The target is Translation machinery-associated protein 16-like, from Hydroidolina.

Target sequence: MPKAEKIKKGKSNKEIHPNSRKASQISKSIHKQEKKQKQKEHLNERQKALREKLFWFKCEIEPVKDKYSLIEVSELILKYINRFEKRIDEIEKLNKLNEELGRHGQAHSAEYSALKLVREKETNLINDGCFEAPDITNRVVVKVLRDWSGELKDLPKIKLKCFKKMSGNSEDNILQ

Starting minibinder sequence: NPSPSEVFKRYIEEAERVVKQEGLPFFALLPAIDAWDDNGGSLSDAQIKAIVEEGVAEARRLAQ

Predicted complex (target, then binder):
């Protein structure tokens, strides 16, 4: 009755040593998976950022207006670019108060810097004619945007166009 | 019985109406839409109601 054989079943308790070839191959596979996962997360973040922007336009368009002129689109885009002005002003007022009270450091410095950077980048885009927004000069796009539920799957159905800032200055100022 | 997609659309459209009527921040609804998207129609009617109502509740909290 070889019960000792079962208890001492020649099971080696050898662990996989660090730096083995198998451990190296597993490590390389993990790093490749991490890179692919980061790429998916980055793409998803871009899609959600675009969705947030287009949802803003969805909520700002008028309920019964068929389409928008280029000047009206420009005005909406400027309103969008300035969407953080209240928060920026709040941070600036807090920092000014803290400075007057002799306190050191800046409140919300990372948020403040990020908001100002976004505003600057978006302002440059509209000035250069590179600001992407829903093409609401087209009545079909207005309807698609109005009927959109905000779901990511339907995001590609919303036609985008690049817009440039349109001045309120008319050619009437040129007539002398 | 309505599909989960029809239930979600009904709740989100009602939430949009409430947010607009009360002057609440409409971007507060985006996390509910994200949760719906992430679960791909696998939510029960009660779960759909809960995520959308939480969006409205958050919008009200932010407005205060």

Every structure and outcome described here comes from computational prediction, and none reflects a measured affinity.

The binder substitution L30Q is predicted to destabilize the complex severely compared with the starting design, which serves as the first reference. On binder helix 2, L30 rests against target E52 and F55, whereas the glutamine variant cannot be placed reliably on the target. A polar amide is probably a poor replacement for leucine beside the aromatic ring of F55. L30 stays.

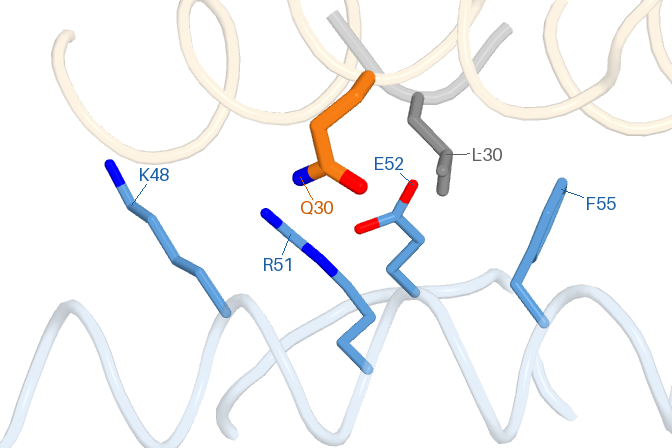
Binder L30Q with target K48, R51, E52 and F55, showing the old side chain in gray, the new one in orange and target residues in blue. Each close-up shows one of several predicted models, with close polar atoms joined by dashes; a bond that most other predictions lack is treated as absent in the text.

With D37M, also on helix 2, computed binding is essentially unchanged. The aspartate forms a salt bridge with target R51, hydrogen-bonds to the backbone of L152, and touches both L152 and the like-charged E151. Methionine keeps only the E151 contact. Binder W36 and D34 also lose contacts, while E16, F26 and L30 gain some. Those gains and the relief of charge repulsion may offset the losses, and the reference keeps D37.

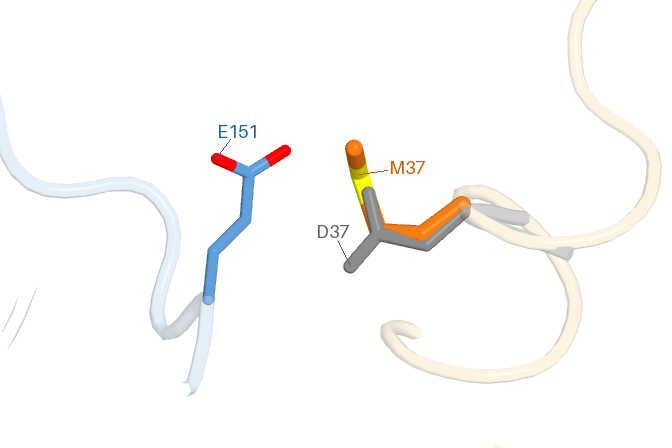
Binder D37M beside target E151, with the old binder laid onto the new pose.

Predicted affinity is far lower for I33T. In the reference, this helix 2 isoleucine lies against target F55 and G150; with threonine, the model finds no dependable binding arrangement. Threonine is also β-branched but is smaller and polar, which suggests that the site needs more hydrophobic bulk than it offers. The variant is dropped.

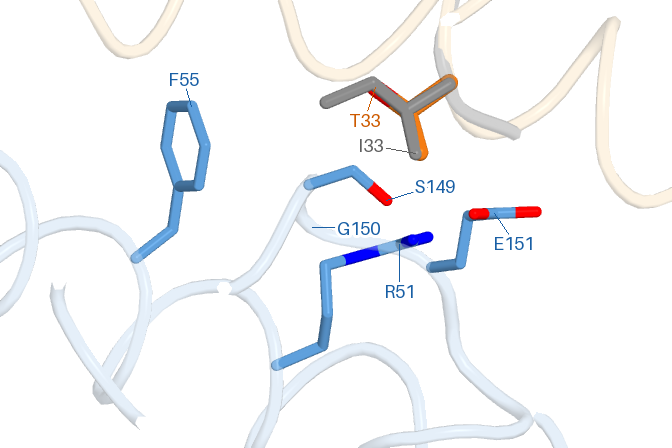
The I33T variant laid onto the earlier design's pose, with target R51, F55, S149, G150 and E151.

K20R, on helix 1, makes the modelled interaction stronger. The lysine has no persistent contact with the target, while arginine just reaches target C59. Its longer side chain and broad guanidinium group may suit this edge of the site, although so light a contact does not fully explain the gain. This variant becomes the reference.

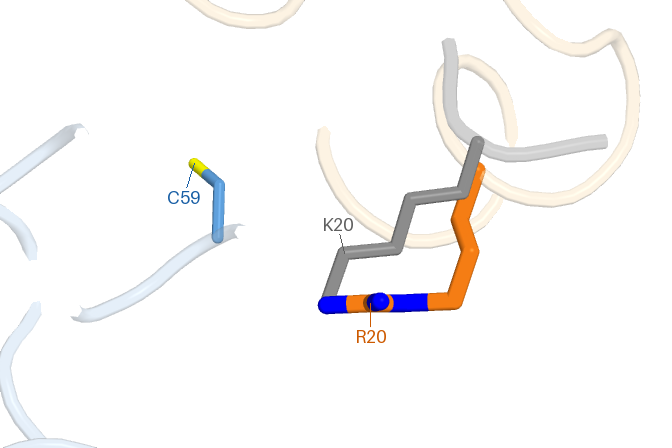
Binder K20R next to target C59.

Computed binding goes down with E16N. The helix 1 glutamate forms a salt bridge with target K58, and the shorter, neutral asparagine only brushes F55, K58 and C59. New contacts elsewhere, including a hydrogen bond from binder R20 to the backbone of target I61, do not make up the difference. In this background, asparagine seems to give up a charge pair while adding little packing in return, so E16 is retained.

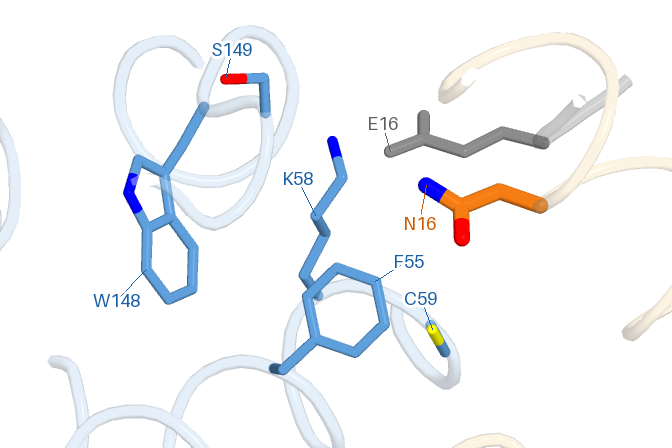
Binder E16N among target F55, K58, C59, W148 and S149.

D37E is predicted to stabilize the complex. Glutamate has the same target partners as aspartate: the R51 salt bridge, the L152 backbone hydrogen bond, and contact with L152 and the like-charged E151. The differences lie elsewhere, as binder E16 and L29 now meet target F55 and binder K9 hydrogen-bonds to the backbone of target D147. The extra methylene may let the binder settle more favorably while preserving its polar links. E37 joins R20 in the reference.

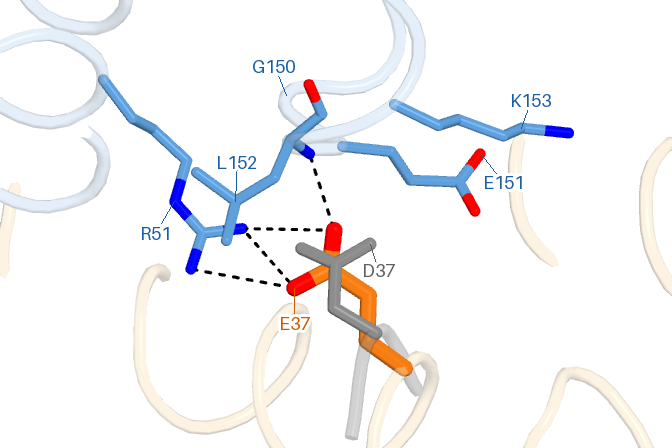
Binder D37E with target R51, G150, E151, L152 and K153.

K9R leaves predicted affinity about where it was. On helix 1, the lysine touches target D147 and hydrogen-bonds to its backbone, whereas arginine makes no lasting contact. Losing that bond at no clear cost suggests that it contributes little. The reference keeps K9.

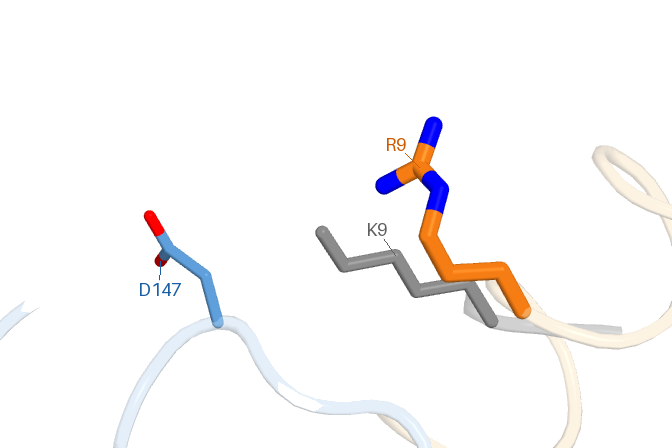
Binder K9R near target D147.

The I33L variant is less likely to bind, by the model. Leucine still meets target F55 and G150 but exchanges contact with E151 for R51, and the salt bridge to target K48 passes from binder D34 to D38. Since the two side chains are equal in size and both hydrophobic, the difference probably comes from shape, with isoleucine fitting this spot more closely. I33 stays.

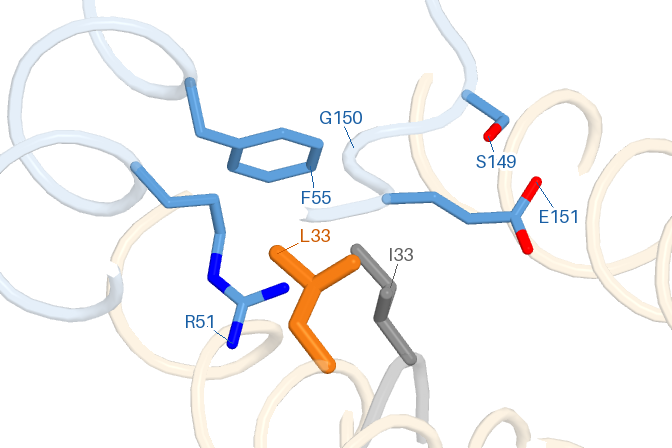
Binder I33L with target R51, F55, S149, G150 and E151.

When L30Y and E37D are made together, the modelled interaction gets much weaker. In the reference, L30 lies against target R51, E52 and F55, and E37 pairs with R51; the variant has no trustworthy docked structure. E37D undoes an earlier gain, and tyrosine may put a hydroxyl group where it is poorly accommodated, but their shares of the loss cannot be separated. Neither is kept.

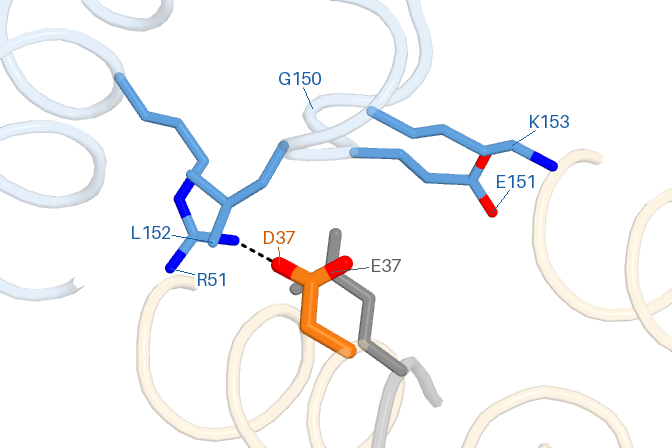
The binder's E37D substitution with target R51, G150, E151, L152 and K153.

R20E sends computed binding sharply down. In the current reference, the arginine donates a hydrogen bond to the backbone of target C59, and with glutamate the binder's placement becomes uncertain. Glutamate cannot donate that bond, and its negative charge may be repelled by the acidic target residues E60 and E62. R20 remains.

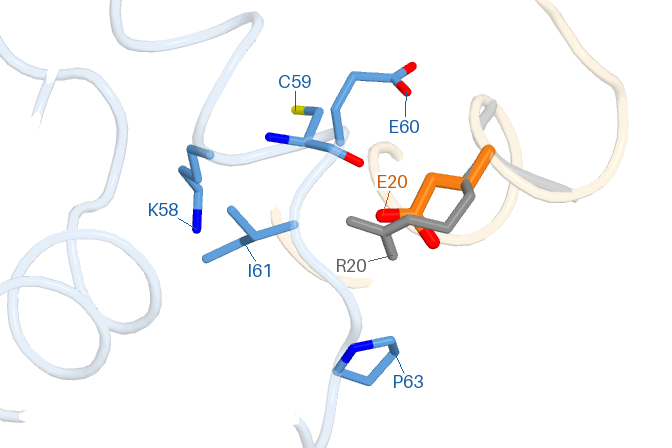
The R20E variant laid onto the earlier design's pose, with target K58, C59, E60, I61 and P63.

Predicted affinity is higher with F26P. At this stage the phenylalanine touches only target C59, whereas proline sits against F55, W56 and C59. The backbone of binder A63 also gains a hydrogen bond to target K86. Proline is often tolerated near the start of a helix, as here in helix 2, and its compact ring may let the binder nestle against the aromatic patch. P26 is carried forward.

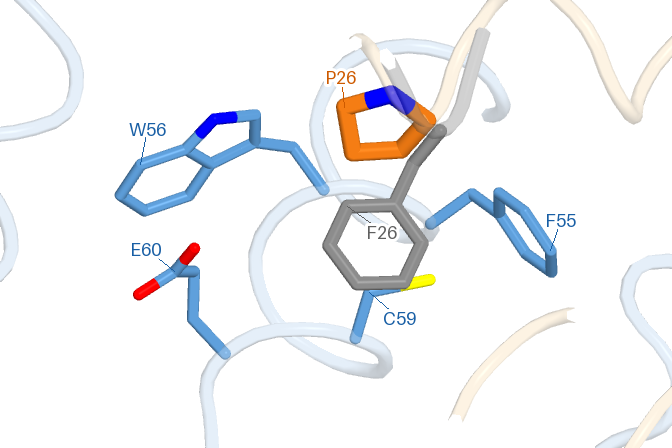
Binder F26P with target F55, W56, C59 and E60.

A63V, on helix 3, makes no appreciable difference to the modelled interaction. Both residues hydrogen-bond to target K86 through the binder's backbone, which plausibly explains why a larger side chain has so little effect. The reference retains alanine.

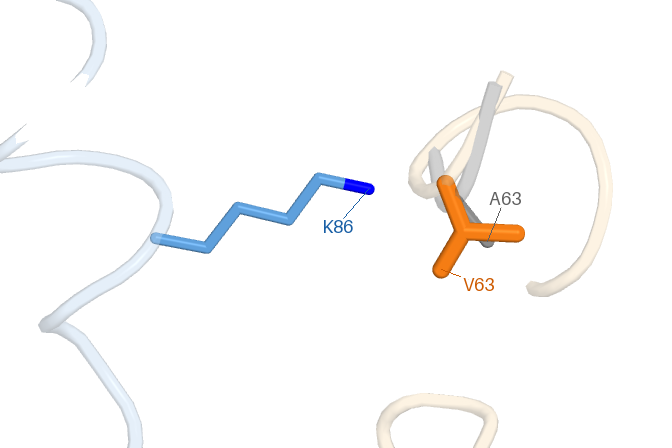
Binder A63V beside target K86.

By the model, the F8E variant is much less likely to bind. The helix 1 phenylalanine only grazes target S149 in the reference, yet with glutamate no reliable complex emerges. That light contact does not explain so large a loss. A new negative charge near target E151, which F8 touches in the starting design, could be responsible, as could disturbed packing within the binder. F8 is kept.

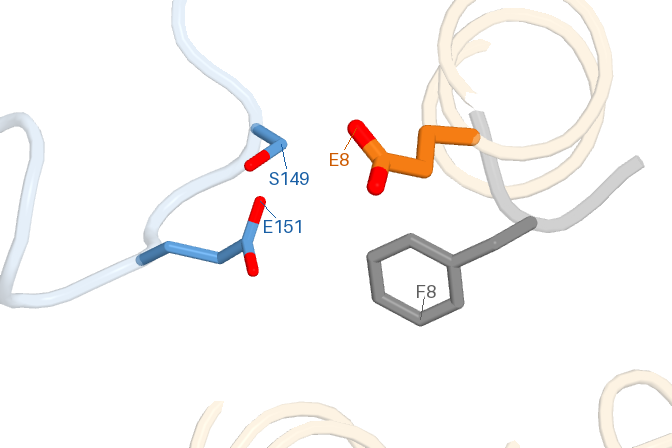
The F8E variant laid onto the earlier design's pose, with target S149 and E151.

Combining E37D with E58K is predicted to destabilize the complex greatly. Aspartate keeps the salt bridge to target R51 and the bond to the L152 backbone, though its packing shifts from E151 to L152. Binder position 58, on helix 3, has no regular target contact with either side chain, and the bond from binder A63 to target K86 disappears. These modest changes leave the size of the drop unexplained. The shorter acid and the charge reversal may both contribute, and neither is adopted.

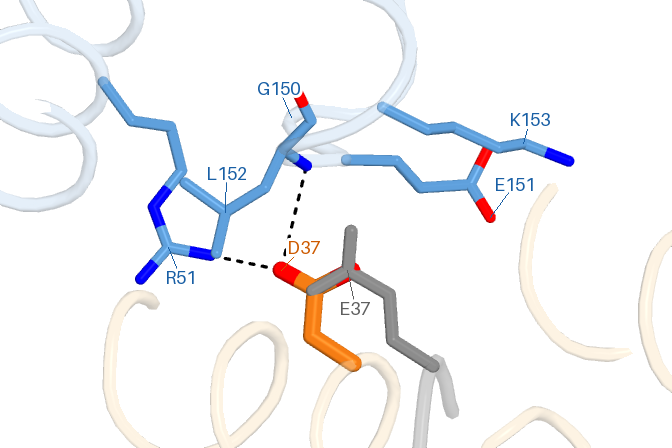
Binder E37D surrounded by target R51, G150, E151, L152 and K153.

With L29E, predicted affinity is much lower. This helix 2 leucine leans on target F55, and the glutamate variant cannot be positioned with any certainty. Burying a carboxylate against a phenyl ring would strip it of water without supplying a partner charge, a likely cause of the loss. L29 stays.

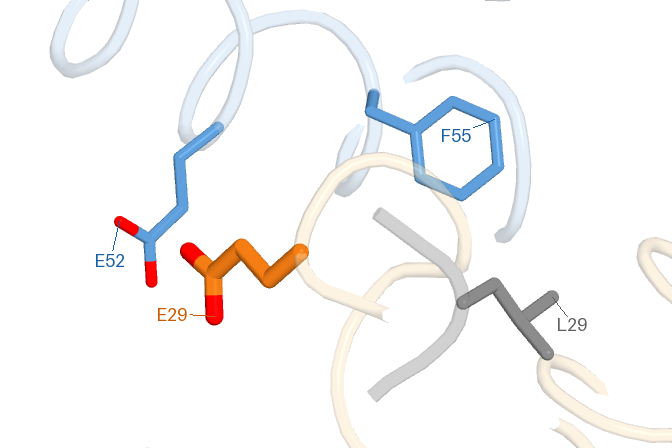
The L29E variant laid onto the earlier design's pose, with target E52 and F55.

Computed binding holds roughly level when P26Y is paired with L30F. Tyrosine keeps proline's contacts with target F55, W56 and C59 and adds a hydrogen bond to E60, while phenylalanine covers R51, E52 and F55 as leucine does. Binder E37 gains a bond to the backbone of target K153 but loses its R51 salt bridge, and binder A63 releases target K86. The aromatic pair thus appears to be accommodated, perhaps with gains and losses cancelling. The reference keeps P26 and L30.

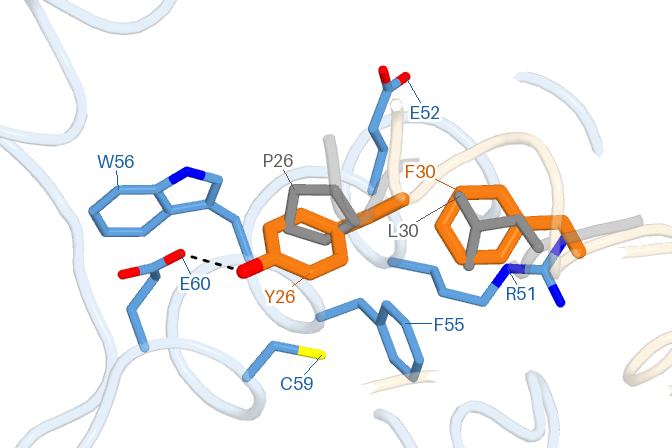
Binder P26Y and L30F with target R51, E52, F55, W56, C59 and E60.

With E16A and D34E together, the modelled interaction gets stronger. A16 gives up the salt bridge to target K58 and only skims K58 and C59. On helix 2, E34 likewise trades a salt bridge with target R51 for faint contact with K48 and R51. Meanwhile binder F8, K9 and I12 gain packing against target E151, D147 and F55, respectively. Closer seating of helix 1 may outweigh the lost charge pairs, but neither substitution can be credited alone. Both enter the reference.

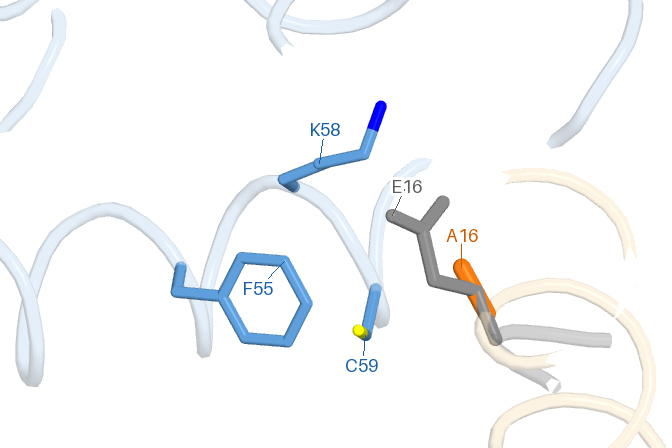
Binder E16A with target F55, K58 and C59.

F27H has little effect on predicted affinity. The helix 2 phenylalanine makes only glancing contact with target E52, and histidine lies more fully against it. The added contact brings no clear benefit, suggesting that this position is peripheral. F27 remains.

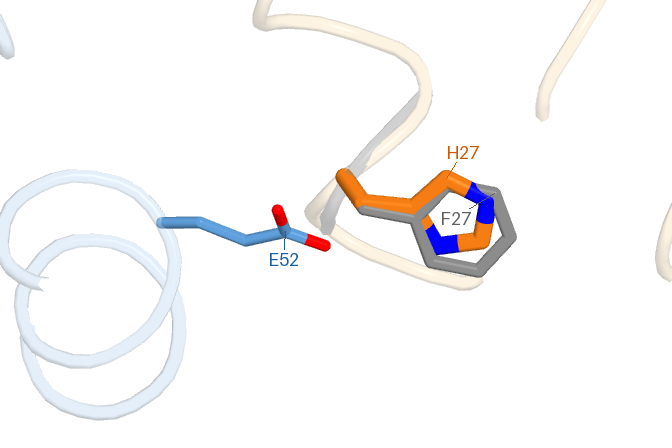
Binder F27H next to target E52.

Computed binding goes down steeply with L29W. Tryptophan still contacts target F55, as leucine does, but binder P26 loses its contact with that ring and binder R20 no longer rests on target C59. The bulky indole may prop neighboring residues away from the surface. Together with L29E, this suggests that position 29 needs both nonpolar character and moderate size, and leucine is retained.

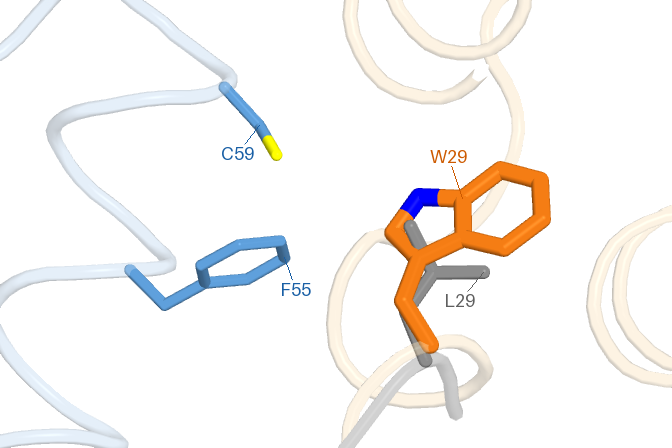
Binder L29W with target F55 and C59.

The best design overall is the reference carrying E16A, K20R, F26P, D34E and D37E. Its predicted affinity is far higher than that of the starting design, and its interface is modelled with confidence.

Final sequence: NPSPSEVFKRYIEEAARVVRQEGLPPFALLPAIEAWEDNGGSLSDAQIKAIVEEGVAEARRLAQ

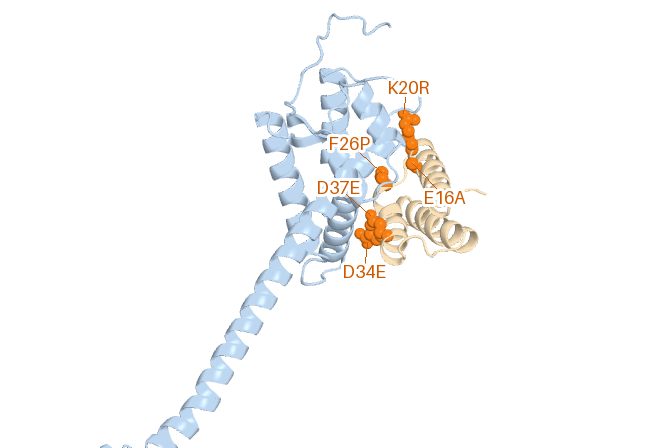
The whole final complex, with the target in pale blue, the binder in pale orange and side chains that differ from the start as orange spheres.

The predictions favor a binder that surrounds target F55 with well-fitted nonpolar side chains, here I12, P26, L29, L30 and I33, while binder V19 and P26 cover the neighboring target C59. Among the residues tried, leucine is preferred at binder position 29 and isoleucine at 33. Proline at 26 and leucine at 30 suit the patch, although tyrosine and phenylalanine at those positions do about as well as a pair.

Around this core, the model favors arginine at binder position 20, reaching the target backbone near C59 and E60, and glutamate at 37, linking target R51 to the L152 backbone. The aromatic binder residues F8 and W36 lie against target E151, though only F8 is tested by substitution. Alanine at 16 and glutamate at 34 are favored in combination, and in that design binder E13 supplies the salt bridge to target K58. Binder positions 9, 27 and 63 tolerate the replacements tried.

The predictions argue against small polar residues at binder positions 30 and 33, negative charge at 8, 20 or 29, tryptophan at 29, asparagine in place of glutamate at 16, and shortening E37 to aspartate.